Biochemist: How does a binder grip a patch of flexible methionines, prolines and exposed backbone, with little charge to pair with? That is the problem at this site on a DUF2505 domain-containing protein from Parasphingopyxis.

The target sequence is: MGKKSSHSHDFSQSVDAVYAGFTDADIVRAKLEALGSRDIEIEIAKEDGVTTVTIDRTVPVNVSGSMKAMVGDSQKVRQTERWEGEAGGPYSATVDIEPVGVPASMHGETTLSADGDGCACVATMEARCTIPLMGGKVEKMMIGDSDTKIAQEFAYIAQHC

The starting minibinder is: GLRRLRDRVEDETDETLDVFRERGLYRRADVVRKPMREIMKVINEFVEENGDEEEEEEDGEGYEALAEKLYEELDDDYEFFIEAVIDVAKRLQ

Structural biologist: The site offers greasy side chains to cover and backbone groups to hydrogen-bond with, and binder helices 1, 2 and 4 face them. Every structure and binding effect discussed here is predicted, not measured.

Biochemist: What do E12D, R28L and E83Y do together?

Structural biologist: They are predicted to be very damaging. Binder positions 12 and 28 lose hydrogen bonds to the backbone of target Leu133 and Met70, respectively, and position 83 loses its salt bridge to target Lys137. Any of these polar losses could contribute.

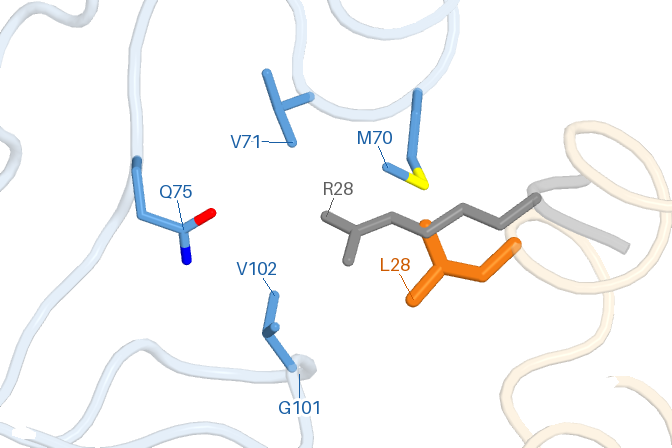
R28L near target Met70, Val71 and Gln75, with the old side chain gray, the new one orange and target residues blue. Throughout, dashed lines are the polar contacts of just the one model drawn; the discussion ignores those that don't recur across predictions.

Biochemist: How about E12F, E15Q and F20I?

Structural biologist: Computed binding goes down sharply. In the parent, these helix 1 residues cover target Met70 and the loop from Ile131 to Met134. The variant has no reliable placement, so its contacts cannot explain the result.

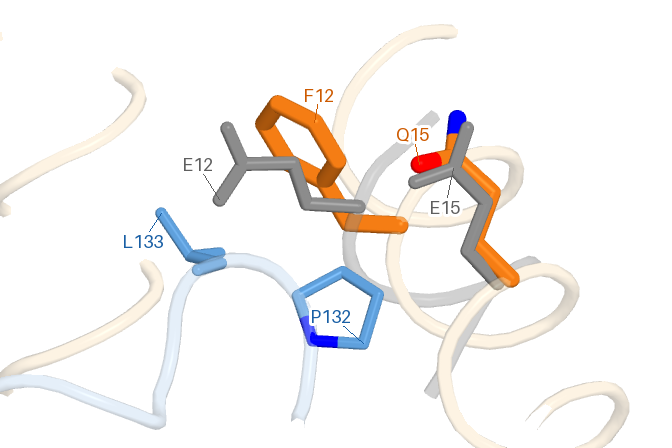
E12F and E15Q beside target Pro132 and Leu133.

Biochemist: And V32A?

Structural biologist: It is predicted to be tolerated. Val32 in binder helix 2 rests against target Met134, whereas alanine only grazes target Met70. The valine contact appears dispensable, but edits that make no difference are not carried forward.

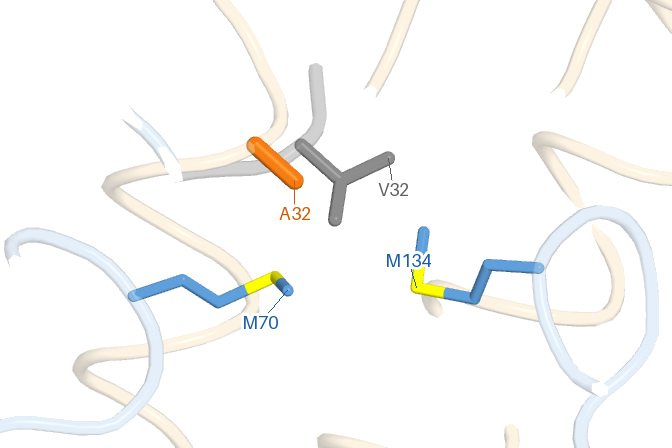
V32A near target Met70 and Met134.

Biochemist: What happens with T16S?

Structural biologist: Computed binding is about the same. Binder Thr16 touches target Ile131 and Met134 and hydrogen-bonds to the Pro132 backbone. Serine, a methyl group smaller, simply lies against that proline, which seems sufficient.

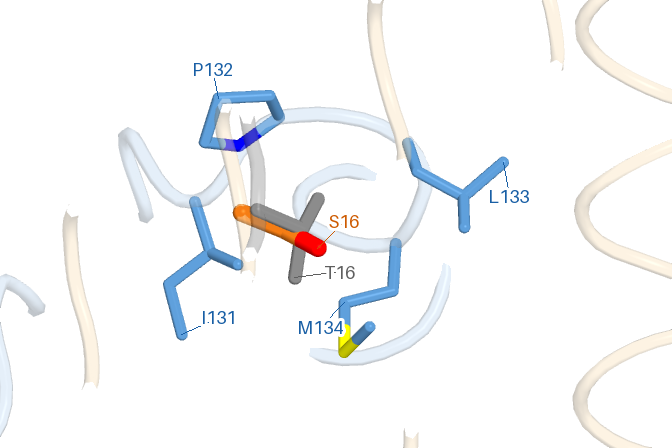
T16S beside the target loop from Ile131 to Met134.

Biochemist: What about F20A?

Structural biologist: This variant is expected to be a much weaker binder. The binder's Phe20 ring spans target Met70, Ile131 and Met134, while alanine makes no lasting contact. Binder Thr16 also loses target Met134. A large hydrophobic group probably needs to fill this space.

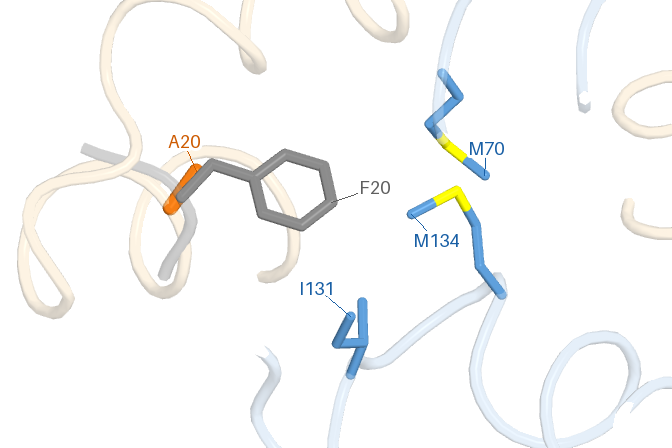
F20A with target Met70, Ile131 and Met134.

Biochemist: And E15A?

Structural biologist: It is predicted to bind about as well as the parent. Alanine still meets target Pro132, suggesting that this helix 1 contact needs no charge. A backbone-to-backbone hydrogen bond between binder Asp77 and target Ser66 disappears without evident cost.

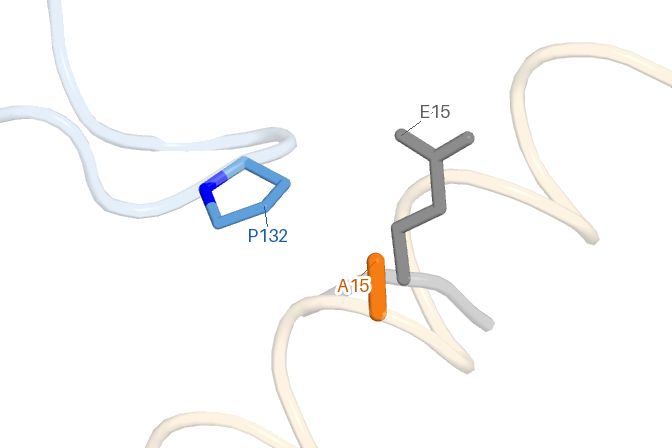
E15A next to target Pro132.

Biochemist: How do E12L, L25K and V31M fare?

Structural biologist: Together they are predicted to be tolerated. Binder Leu12 gives up the hydrogen bond to target Leu133 but covers both it and Pro132. Lys25, in a binder loop, settles against target Gly101, and binder Met31 retains target Ala69 and Met70. Nearby, binder Thr16 switches its hydrogen bond from the backbone of target Pro132 to that of Leu133.

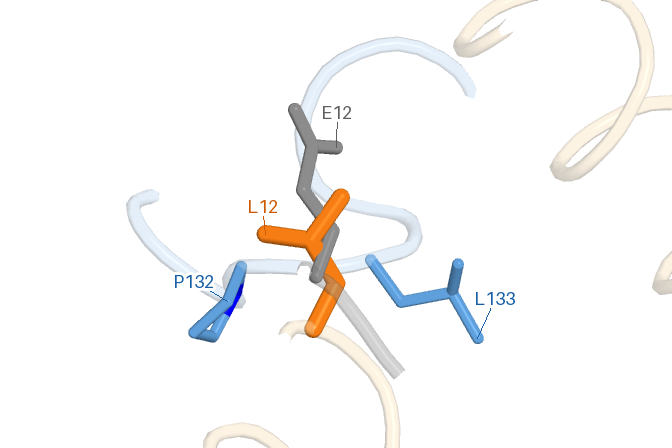
E12L beside target Pro132 and Leu133.

Biochemist: What does E12N do alone?

Structural biologist: It is predicted to impair binding. Asparagine still touches target Leu133 but lacks the hydrogen bond. Leucine lacks it too, so that earlier variant may compensate through broader nonpolar contact or its accompanying edits.

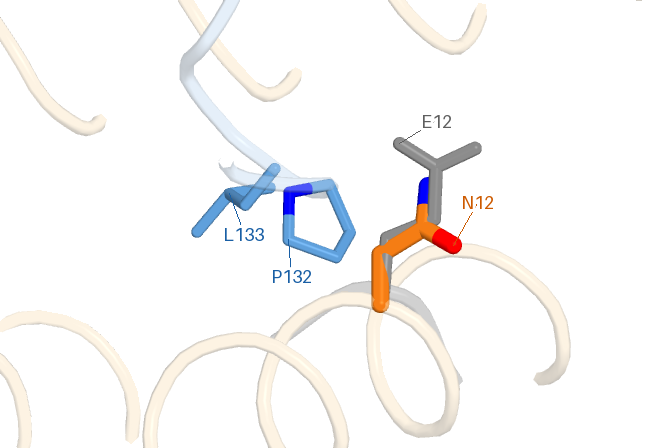
E12N beside target Pro132 and Leu133.

Biochemist: And F81M?

Structural biologist: Computed binding holds steady. This helix 4 position keeps target Met134 and exchanges Ser66 for Leu133, while binder Asp77 again loses its backbone-to-backbone bond. A flexible hydrophobic chain apparently substitutes for the ring.

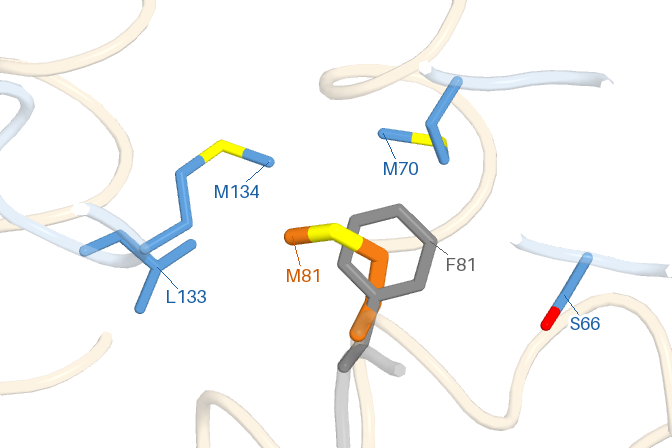
F81M among target Ser66, Met70, Leu133 and Met134.

Biochemist: What about P35T?

Structural biologist: It is predicted to improve binding, and this variant becomes the parent. Binder Pro35 has no lasting target contact, and threonine only brushes target Ser66. Binder Thr16 and Phe80 even lose target Met134 and Met70, respectively, so contacts do not explain the gain. Replacing proline restores a backbone NH, which may help helix 2.

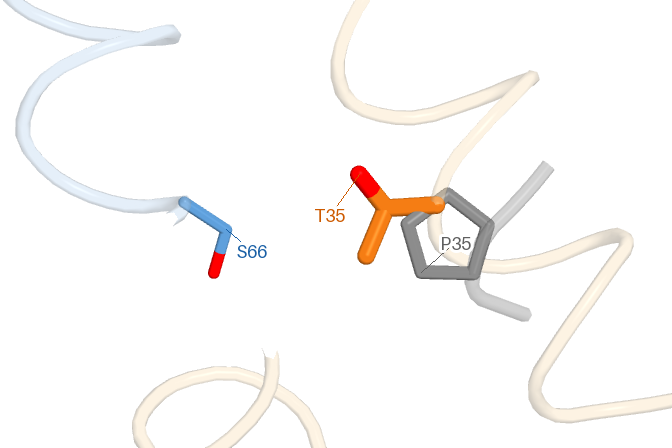
P35T near target Ser66.

Biochemist: On that parent, what do R23M, R28V and V31M do?

Structural biologist: The variant is predicted to bind far worse. In the parent, Arg23 lies against target Pro103, Arg28 hydrogen-bonds to target Gln75 and the Met70 backbone, and Val31 covers target Ala69 and Met70. No dependable arrangement emerges for the variant. Since V31M appears in an earlier tolerated combination, the arginine replacements are the likelier causes.

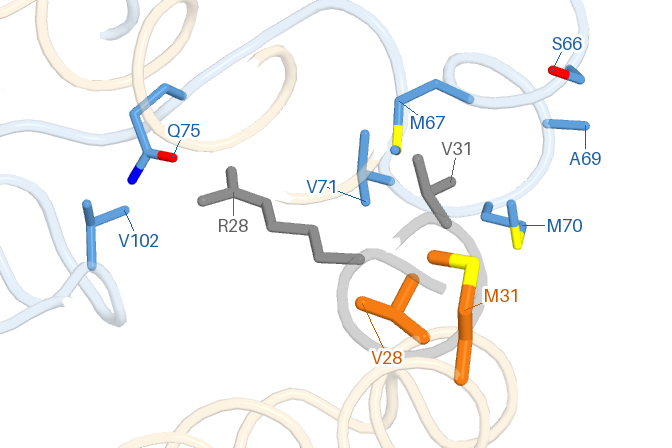
R28V and V31M near target Ala69, Met70 and Gln75.

Biochemist: How about T16S, R28Y and G60P?

Structural biologist: The combination is predicted to be advantageous, and all three edits join P35T in the parent. Binder Tyr28 trades arginine's hydrogen bonds for contact with target Met70, Val71 and Val102, a nonpolar surface that suits a ring. Binder Ser16 touches only target Pro132, Phe20 shifts from target Met70 to Met134, and Pro60 in helix 3 makes no lasting contact. Tyrosine is a plausible source of the gain, but no variant isolates it.

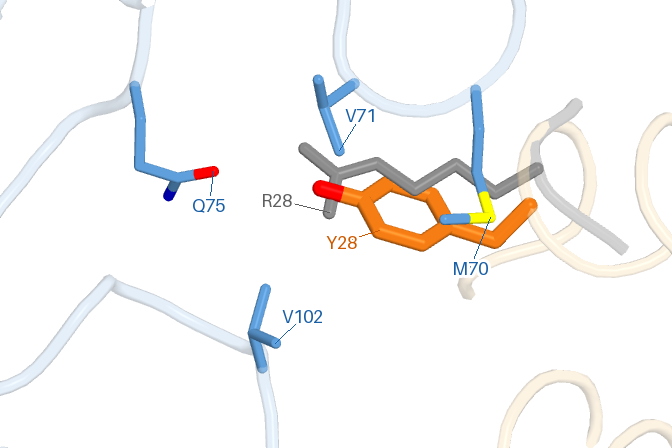
R28Y with target Met70, Val71, Gln75 and Val102.

Biochemist: What comes of L25M, T35Y and F80E?

Structural biologist: Computed binding goes down steeply, and the binder sits differently. Its Phe80 covers target Met67, Met134 and Lys137 in the parent; glutamate instead meets target Gly65 and Met67 and hydrogen-bonds to Ser66. Binder Met25 engages the target loop from Gly101 to Pro103 more closely, while Tyr35 finds no steady partner. Putting charge on a greasy patch may be costly, though the edits cannot be separated.

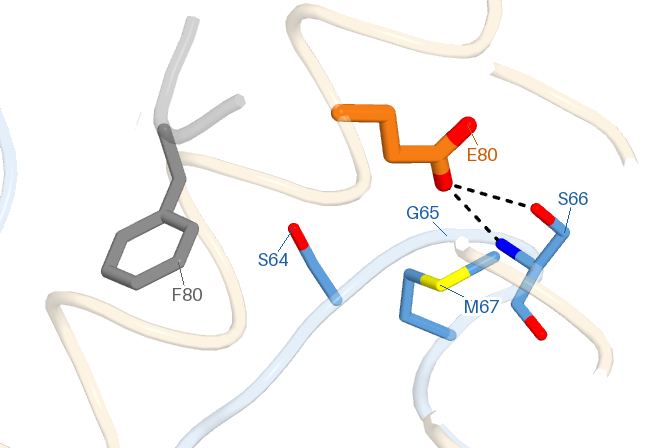
F80E near target Gly65, Ser66 and Met67, with the old binder laid onto the new pose.

Biochemist: And F20K, R27N and Y28W?

Structural biologist: This is expected to be a far weaker binder, again positioned differently. Binder Lys20 loses the ring's contacts with target Ile131 and Met134, Asn27 loses arginine's hydrogen bond to the target Met70 backbone, and Trp28 keeps only target Val71. The result agrees with F20A, although all three edits may contribute.

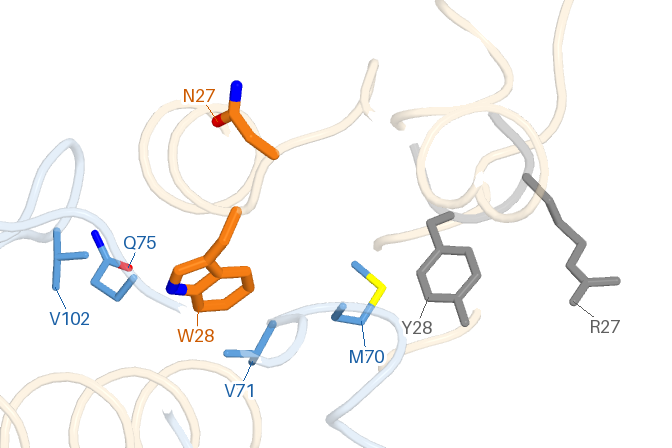
Y28W and R27N near target Met70, Val71 and Val102, with the old binder laid onto the new pose.

Biochemist: What does R23M do alone?

Structural biologist: It is predicted to impair binding severely. Binder Arg23 rests on target Pro103, and with methionine the complex cannot be modelled with confidence. That modest contact does not explain so large an effect; arginine's charge or reach may matter. This edit could also account for the earlier loss with R28V and V31M.

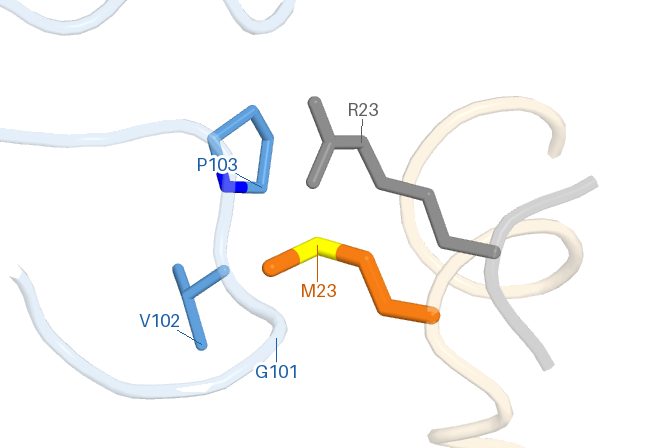
R23M near target Gly101, Val102 and Pro103, with the variant laid onto the parent's pose.

Biochemist: Which design is best overall?

Structural biologist: The one carrying T16S, R28Y, P35T and G60P. It is predicted to bind far better than the starting design, with a confidently modelled interface.

Its sequence is: GLRRLRDRVEDETDESLDVFRERGLYRYADVVRKTMREIMKVINEFVEENGDEEEEEEDPEGYEALAEKLYEELDDDYEFFIEAVIDVAKRLQ

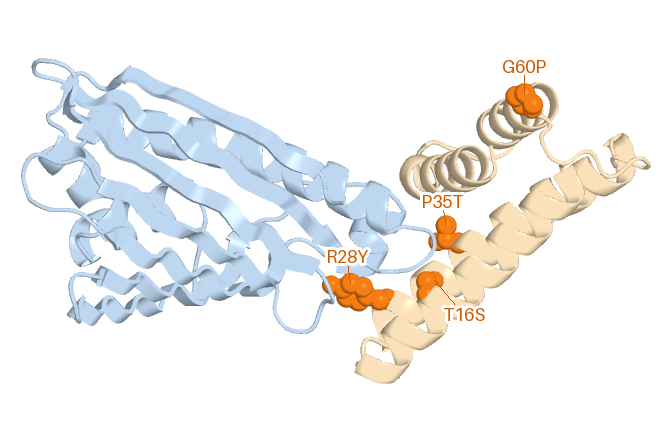
The whole final complex, with the target pale blue, the binder pale orange and side chains that differ from the start as orange spheres.

Biochemist: So what does this target want from a binder?

Structural biologist: The predictions favor hydrophobic cover edged with polar contacts. Binder Phe20 covers target Ile131 and Met134, Tyr28 covers target Met70, Val71 and Val102, and Phe80 covers target Met67 and Met134, though only Phe20 has support from a single edit. Around these rings, the predictions favor binder Arg23 against target Pro103, Glu12 bonding to the target Leu133 backbone, and threonine over proline at binder position 35. Binder Arg27, Asp77 and Glu83 add polar links to target Met70, Ser66 and Lys137, respectively, whose individual worth is unresolved.

Binder positions 15, 16 and 32 appear to accept smaller side chains, and 81 accepts methionine. The predictions argue against alanine at 20, methionine at 23 and asparagine at 12 and, less certainly, against charge at 20 or 80 or removing several polar links at once.